# A nanobody against an archaeal DUF3800 domain-containing protein

The starting design was a 124-residue nanobody that sat against helices and adjoining loops of an archaeal DUF3800 domain-containing protein.

Target sequence: MDLDGYNDTTTSFFTLDACDGELATQIMRVLSLNKDEIESSWKQLLSDFPKIETRLRTQGIETPDVRMSINWDDAMILFTCSLEINNQQRPIQLGEQLSKERFGRFPWGNGSATKYLIEFLRPNKSLKDSKEAYDGMMKLIVKLDSFCQSEPLGDAKYANGLGGLTICGILDKNEAHELRKFFTGRMWSVSADEPLDGGVRDAIKHLVLILKSAERRGLGVMLRSHS

Starting nanobody: QVQLQESGGGLVQAGGSLRLSCAASEHDSRIVLSGWFRQAPGKEREFVAAIELKYGYTYYADSVKGRFTISRDNAKRTQYLQMSSLKPEDTAVYYCAAARLFWDLDEPELYNYWGQGTQVTVSS

The predicted pose of the binder on its target:
Amino acid sequence: MDLDGYNDTTTSFFTLDACDGELATQIMRVLSLNKDEIESSWKQLLSDFPKIETRLRTQGIETPDVRMSINWDDAMILFTCSLEINNQQRPIQLGEQLSKERFGRFPWGNGSATKYLIEFLRPNKSLKDSKEAYDGMMKLIVKLDSFCQSEPLGDAKYANGLGGLTICGILDKNEAHELRKFFTGRMWSVSADEPLDGGVRDAIKHLVLILKSAERRGLGVMLRSHS
Amino acid sequence: QVQLQESGGGLVQAGGSLRLSCAASEHDSRIVLSGWFRQAPGKEREFVAAIELKYGYTYYADSVKGRFTISRDNAKRTQYLQMSSLKPEDTAVYYCAAARLFWDLDEPELYNYWGQGTQVTVSS
Repeated sequence: MDLDGYNDTTTSFFTLDACDGELATQIMRVLSLNKDEIESSWKQLLSDFPKIETRLRTQGIETPDVRMSINWDDAMILFTCSLEINNQQRPIQLGEQLSKERFGRFPWGNGSATKYLIEFLRPNKSLKDSKEAYDGMMKLIVKLDSFCQSEPLGDAKYANGLGGLTICGILDKNEAHELRKFFTGRMWSVSADEPLDGGVRDAIKHLVLILKSAERRGLGVMLRSHS
Repeated sequence: QVQLQESGGGLVQAGGSLRLSCAASEHDSRIVLSGWFRQAPGKEREFVAAIELKYGYTYYADSVKGRFTISRDNAKRTQYLQMSSLKPEDTAVYYCAAARLFWDLDEPELYNYWGQGTQVTVSS
């Protein structure tokens, strides 16, 4: 496959990474606490989940049980601690390369398939109660696109050894499974105004293939943006 | 620190309507979710409705779907709960809330800011 057109370094793209979504939830609950509450909860979290300390020490963090001593932003901590890795210490890959490319470099909205879906999905009017199913599906798409902030977590700009990592959203394994079921359950239709013929169907096709890959392994998914 | 203040509670007859308001004392750009909970005497606080602030999607507990509508006026930093077709079982203290996380939107533990509550009483 020829990827030269897809490797333009000035064009943003997106990835779906395998993650421990339940652990990511616990990490973000603590990192979102007010400044004077965070240290005791952070210590308790490391005690409850020794994997976090192990991951941080592997990356050279000397005092991982003191949040203020870790010179990383929240995105770096979340990614490092919740990313699912294989026995070779590499990220677990989700889906085939074609689906990663079609989803991650979507030809609208600066590459964002999730924003395209948010804009152009509609309820399936030919089904009774499709509004409720549509709302459930949209809740999960919105969460994956923007799970905890109006802006992605982290900083795309790399400076002083920090940044270059941006997290859009996370679904745990149950949420990823539910989103996949909504898509394959035909509870949706397409806006008459979509700018790309077949765009919603293509975005869903490739997202479903990635989600099924996570589902087979019992994993959550993390959406990241790249500039 | 953001402070939330409810208003619009009161006594209403069954079948009637009320509109609750919740004003925020200041802007917090990290807030992504605004919602309402209620608590009847002797019961746990339960989810009523929420609105997600980036795209404006709304979510409702099954017990209020079709009768209650949540909305927001960003310019006034105010959210509203329009309650219609009220029933005696809607009697409760209603709390507005706001969260920095769009997570399990019906879990009160995940909301960062809370109002003091306003009493809604529905007589038969």

Numbering runs sequentially along each chain, without an antibody scheme. In the binder's CDR2, Tyr55 and Tyr57 covered a helical patch formed by target Ile118, Met138 and Val142. In CDR3, Phe102 lay against target Val142, Lys143 and Phe147, while other residues reached target Arg29 and Ser32. CDR1 touched target Gln149.

Every structure and outcome here came from computation, and none was confirmed by experiment. Each trial made one or more swaps in the incumbent, the best design up to that point.

## CDR3 and the target's helices

Trial 1 made p.Leu110Glu, and in silico, affinity declined relative to the incumbent. Leu110 had packed against target Arg29. Glutamate might have paired with that arginine, but the variant could not be placed reliably, leaving the loss unexplained.

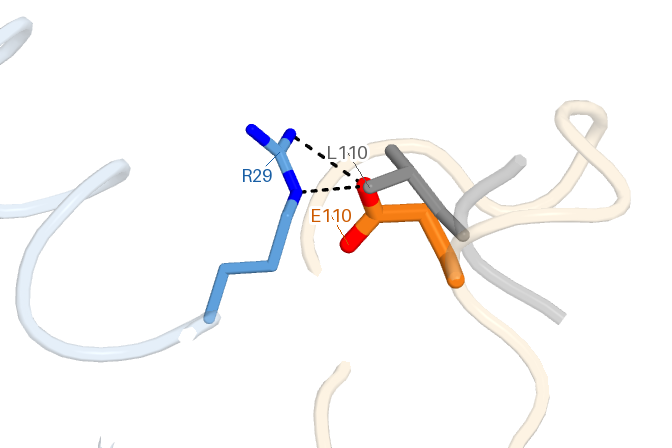
The p.Leu110Glu swap beside target Arg29, with the old side chain gray, the new one orange and target residues blue. Each close-up shows one of several predicted models, with close polar atoms joined by dashes; only those that persist from model to model count as bonds in the text.

In trial 2, with p.Phe102Glu and p.Trp103Tyr, predicted binding weakened. Phe102 had combined ring packing with a backbone hydrogen bond to target Phe147, and Trp103 had touched target Ala24, Thr25, Met28 and Phe147. No dependable pose emerged. Burying a carboxylate could have been costly, but neither swap was tested alone.

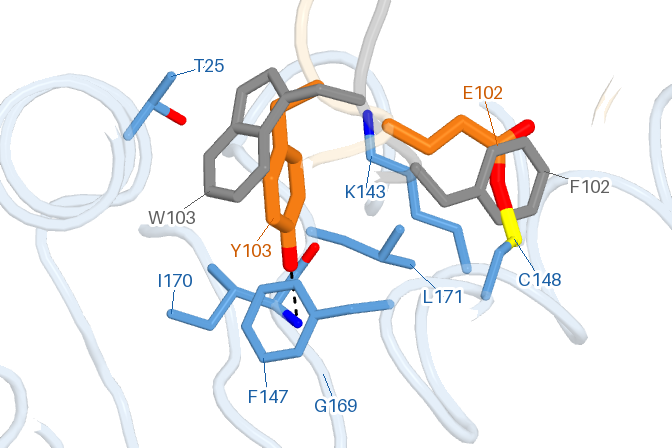
The p.Phe102Glu and p.Trp103Tyr swaps near target Thr25, Lys143 and Phe147.

## Around target Val142 and Lys139

In trial 3, p.Glu52Tyr made for a worse predicted binder. Glu52 had rested on target Val142. The variant's placement was uncertain, though a bulky ring may have crowded this spot.

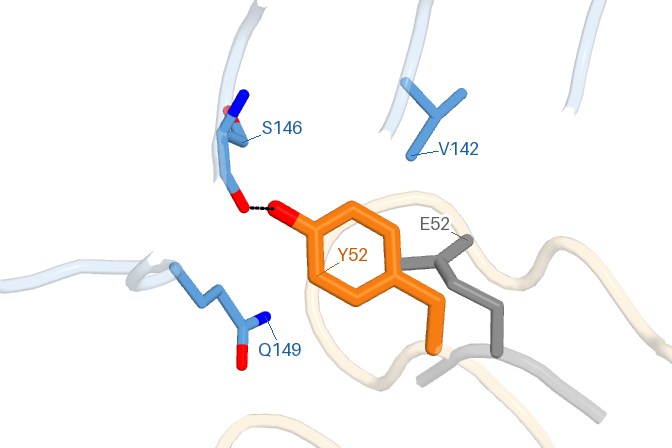
The p.Glu52Tyr swap near target Val142, Ser146 and Gln149.

Trial 4 combined p.Val32Leu, p.Glu52Tyr, p.Leu53Gly and p.Lys54Ser, and computed affinity fell, again without a trustworthy pose. Val32 had touched target Gln149, while Leu53 had no steady contact. Serine could not reproduce Lys54's salt bridge to target Asp145, but Tyr52 had already been unfavorable alone, so the other swaps could not be judged.

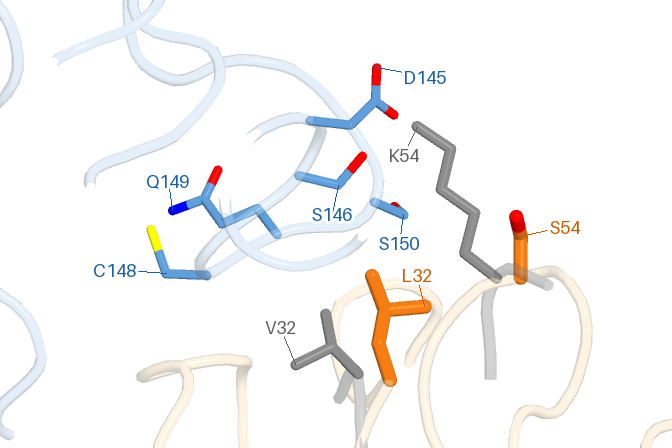
The p.Lys54Ser and p.Val32Leu swaps, overlaid on the earlier pose near target Asp145 and Gln149.

With p.Leu105Phe in trial 5, modelled binding weakened. Leu105 had packed against target Lys139. A rigid ring perhaps fitted less well there, although no reliable structure showed this.

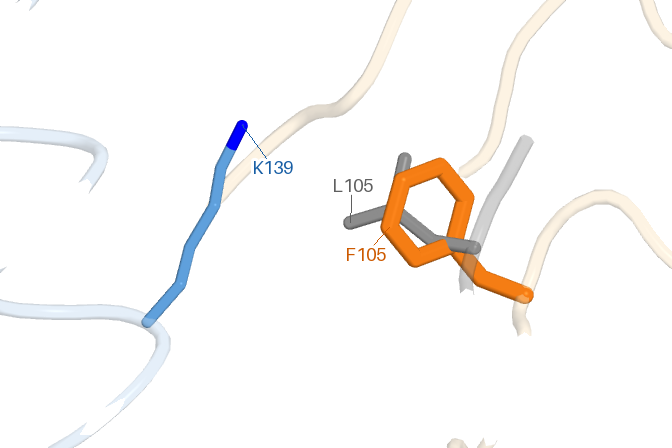
The p.Leu105Phe swap beside target Lys139.

In trial 6, p.Tyr55Asp gave a worse predicted binder, with no convincing placement. Tyr55 had packed on target Ile118 and Val142 and hydrogen-bonded to Asp145. Aspartate probably sacrificed that packing while bringing a negative charge near another.

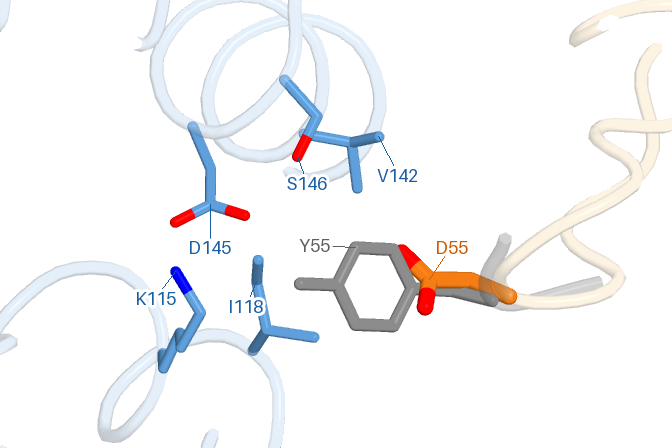
The p.Tyr55Asp swap, overlaid on the earlier pose near target Ile118, Val142 and Asp145.

Trial 7 introduced p.Glu52Asp, p.Tyr57Phe, p.Leu101Ile and p.Glu107Arg. In silico, affinity improved greatly, and this variant became the incumbent. Asp52 only grazed target Val142. Phe57 kept the packing on target Ile118, Met138 and Val142 but gave up tyrosine's hydrogen bond to the Ile118 backbone. At position 101, packing shifted from target Ser32 and Cys148 to Met28 and Ser32. Position 107 made no steady contact before or after, and binder Asn112 gained a hydrogen bond to target Ser32. No single swap could be credited.

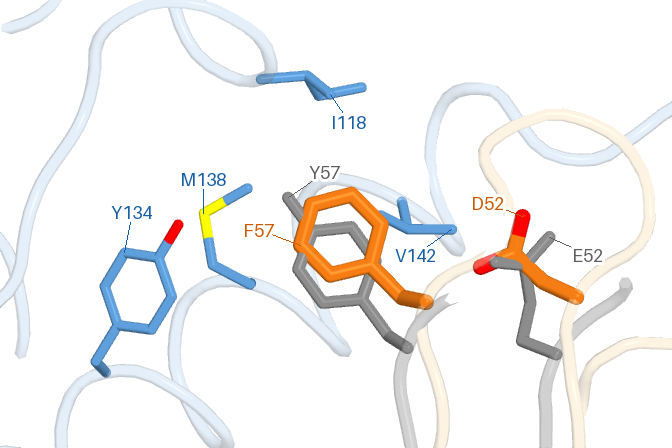
The p.Tyr57Phe and p.Glu52Asp swaps near target Ile118, Met138 and Val142.

## The target's loops

With p.Ser29Gly in trial 8, predicted binding improved, and the swap was kept. Ser29 in CDR1 had only brushed target Glu151, whereas Gly29 formed a backbone-to-backbone hydrogen bond with it. Glycine's flexibility may have let the loop settle closer. Binder His27 also bonded to target Ser150, although the new Asn112 bond and Phe102's contact with target Val142 were lost.

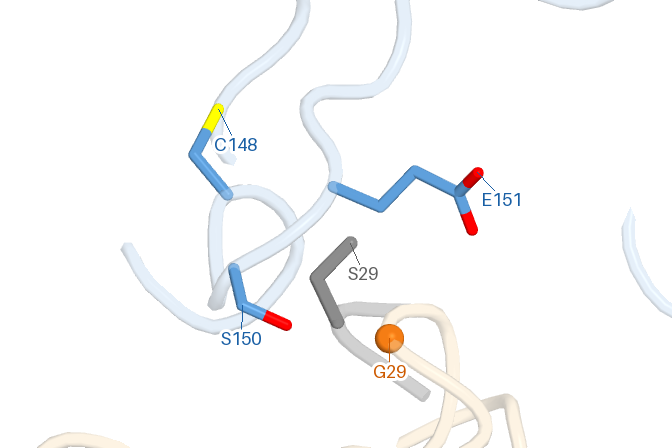
The p.Ser29Gly swap near target Cys148, Ser150 and Glu151.

In trial 9, p.Arg100Asn with p.Tyr113Thr made for a far worse predicted binder. Arg100 had packed on target Ser32 and hydrogen-bonded to its backbone, which the shorter asparagine scarcely reached. Thr113 lost tyrosine's faint contact with target Asn34, and several CDR1 contacts disappeared. Losing arginine's reach was a plausible cause, but it was not isolated.

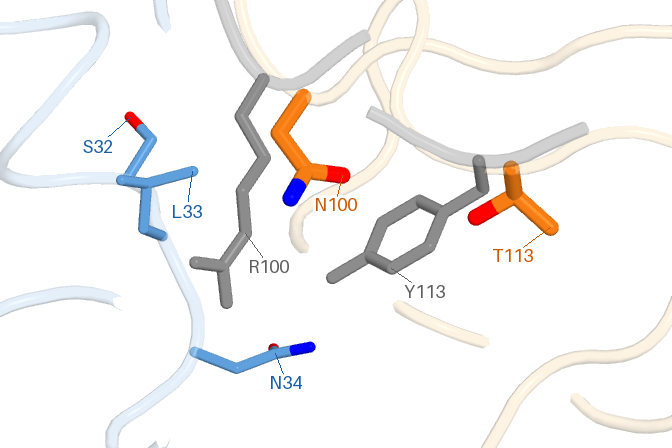
The p.Arg100Asn and p.Tyr113Thr swaps near target Ser32, Leu33 and Asn34.

Trial 10 made p.Arg30Glu, and computed affinity declined. Binder Arg30 had formed a salt bridge with target Asp74 and packed on Glu151, while Glu30 held neither. These acidic neighbors probably disfavored the charge reversal, and gains elsewhere did not compensate.

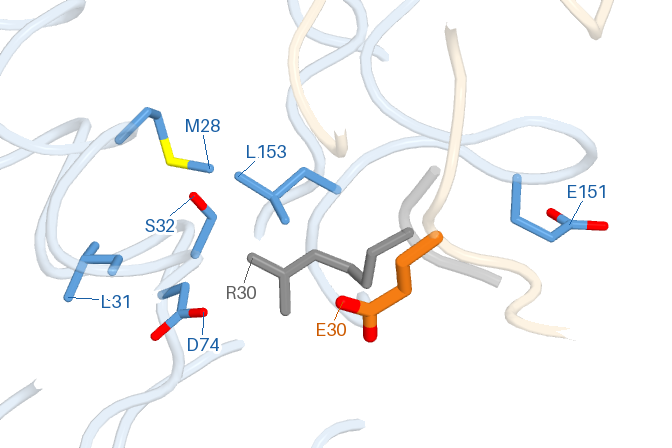
The p.Arg30Glu swap near target Asp74 and Glu151.

## The helical patch and the CDR3 tip

With p.Tyr55Lys and p.Asp104Ala in trial 11, predicted binding weakened sharply, and no reliable pose remained. Alanine removed a charge that had sat near target Glu175, which might have been expected to help. Lysine could in principle pair with target Asp145 but lacked Tyr55's flat packing surface, making it the likelier culprit.

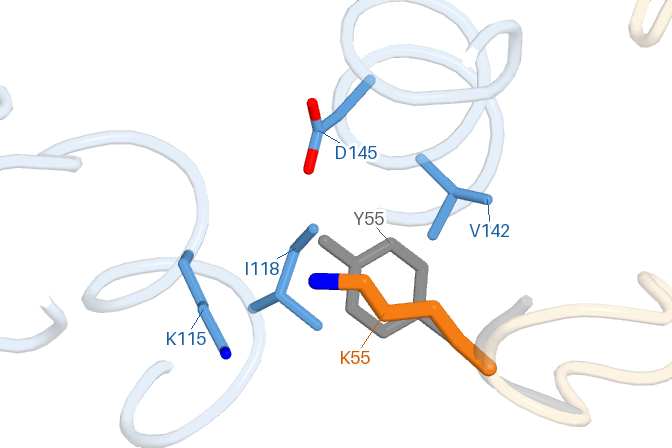
The p.Tyr55Lys swap, overlaid on the earlier pose near target Lys115, Ile118, Val142 and Asp145.

In trial 12, p.Phe57Met left an essentially unchanged predicted binder, and the incumbent stayed. Methionine kept the contact with target Met138 but lost Ile118 and Val142, while binder Phe102 regained Val142. A flexible hydrophobic side chain apparently sufficed.

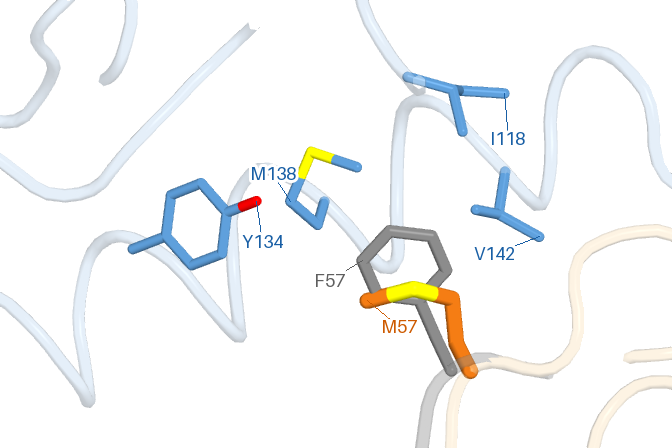
The p.Phe57Met swap near target Ile118, Met138 and Val142.

Trial 13 made p.Trp103Gly, and in silico, affinity improved, giving a new incumbent. Trp103 had by then been packing on target Thr25 and Lys143, whereas glycine only skimmed Lys139 and Lys143. Removing the ring may have let CDR3 seat more comfortably. Binder Val32 also gained target Cys148, and binder Asp28 left its like-charged neighbor, target Glu151, though the His27 bond was lost.

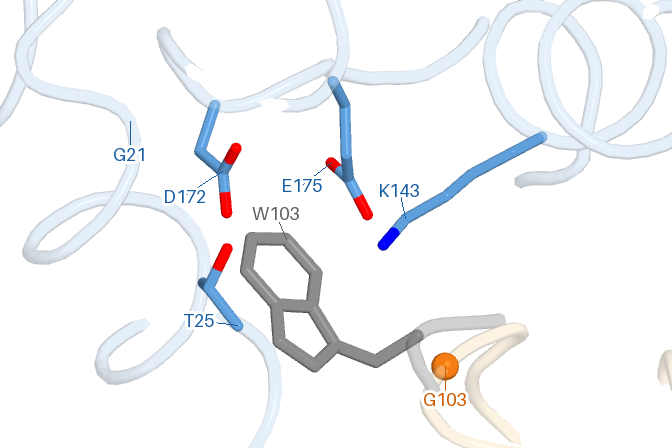
The p.Trp103Gly swap near target Thr25, Lys143 and Glu175.

In trial 14, with p.Ile31Ala, p.Tyr55Lys, p.Phe57Trp and p.Phe102Tyr, modelled binding weakened greatly. Ile31 had made a backbone hydrogen bond to target Gln149, and the three aromatic residues had all packed on target Val142. The variant could not be positioned with confidence. Lys55 again accompanied a large loss, but the enlarged rings could also have contributed.

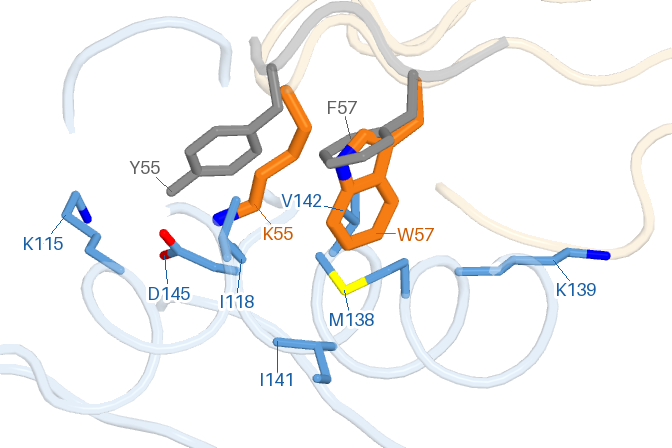
The p.Phe57Trp and p.Tyr55Lys swaps, overlaid on the earlier pose near target Ile118, Met138, Val142 and Asp145.

## Target Arg29 and Lys139

In trial 15, p.Gly29Ser, p.Asp52Val, p.Ile101Leu and p.Leu110Asp together made for a predicted binder about equal to the incumbent, and none was kept. Binder Ser29 lost glycine's backbone bond, by then made with target Gln149. Val52 packed more fully on target Val142, and Leu101 added Phe147 to its contacts with target Met28 and Arg29. Asp110 replaced packing on Arg29 with a salt bridge, which binder Asp104 also formed. Gains and losses may have cancelled.

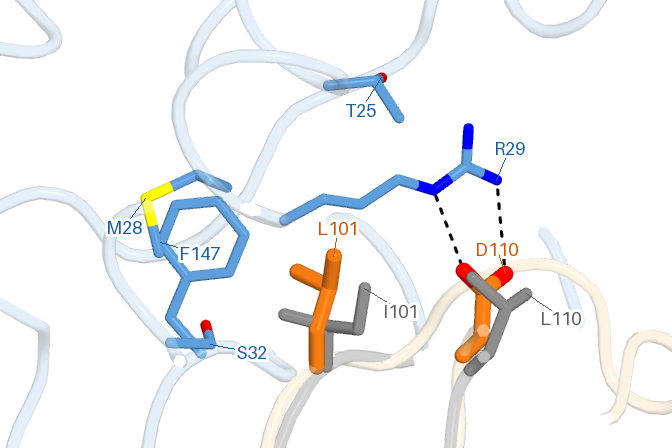
The p.Ile101Leu and p.Leu110Asp swaps near target Met28, Arg29 and Phe147.

Trial 16 paired p.Tyr59Leu with p.Leu110Asp. Computed affinity improved, and both were kept. Leu59 preserved tyrosine's packing on target Lys139, and binder Phe57 extended to target Asp135 and Lys139. Asp110 and Asp104 again paired with target Arg29, while binder Lys54 no longer sat close to target Lys115. Better charge matching probably helped, though neither swap was isolated.

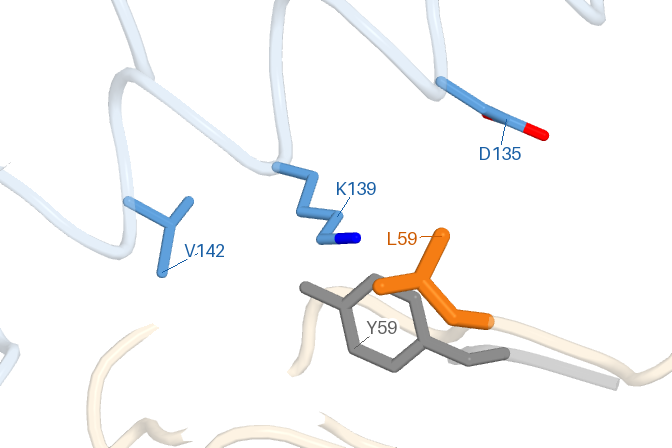
The p.Tyr59Leu swap near target Asp135, Lys139 and Val142.

## The interface as a whole

That variant was the best overall, with a confidently modelled interface and far better predicted binding than the start. It carried p.Ser29Gly, p.Glu52Asp, p.Tyr57Phe, p.Tyr59Leu, p.Leu101Ile, p.Trp103Gly, p.Glu107Arg and p.Leu110Asp.

Final nanobody: QVQLQESGGGLVQAGGSLRLSCAASEHDGRIVLSGWFRQAPGKEREFVAAIDLKYGFTLYADSVKGRFTISRDNAKRTQYLQMSSLKPEDTAVYYCAAARIFGDLDRPEDYNYWGQGTQVTVSS

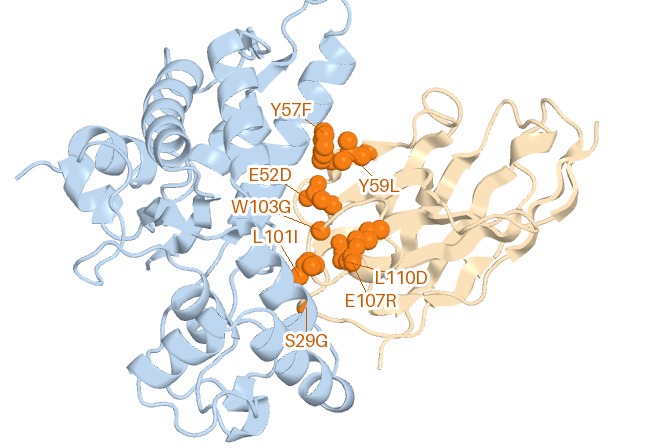
The final complex, with the target pale blue, the binder pale orange and side chains that differ from the start as orange spheres.

The predictions favored hydrophobic cover around target Val142: Tyr55, whose hydroxyl also reached target Asp145, Phe102, and phenylalanine or methionine at binder position 57. Around that core, they favored Arg100 reaching target Ser32, Lys54 paired with target Asp145, and aliphatic residues at binder positions 59 and 101. Aspartates at 104 and 110 suited target Arg29, although glutamate at 110, tried in the starting design, did not. Glycines at binder positions 29 and 103 each helped alone.

The predictions argued against a charge at binder position 55, glutamate at 30, tyrosine at 52 and phenylalanine at 105. On less direct evidence, they also disfavored shortening Arg100 or making position 102 acidic.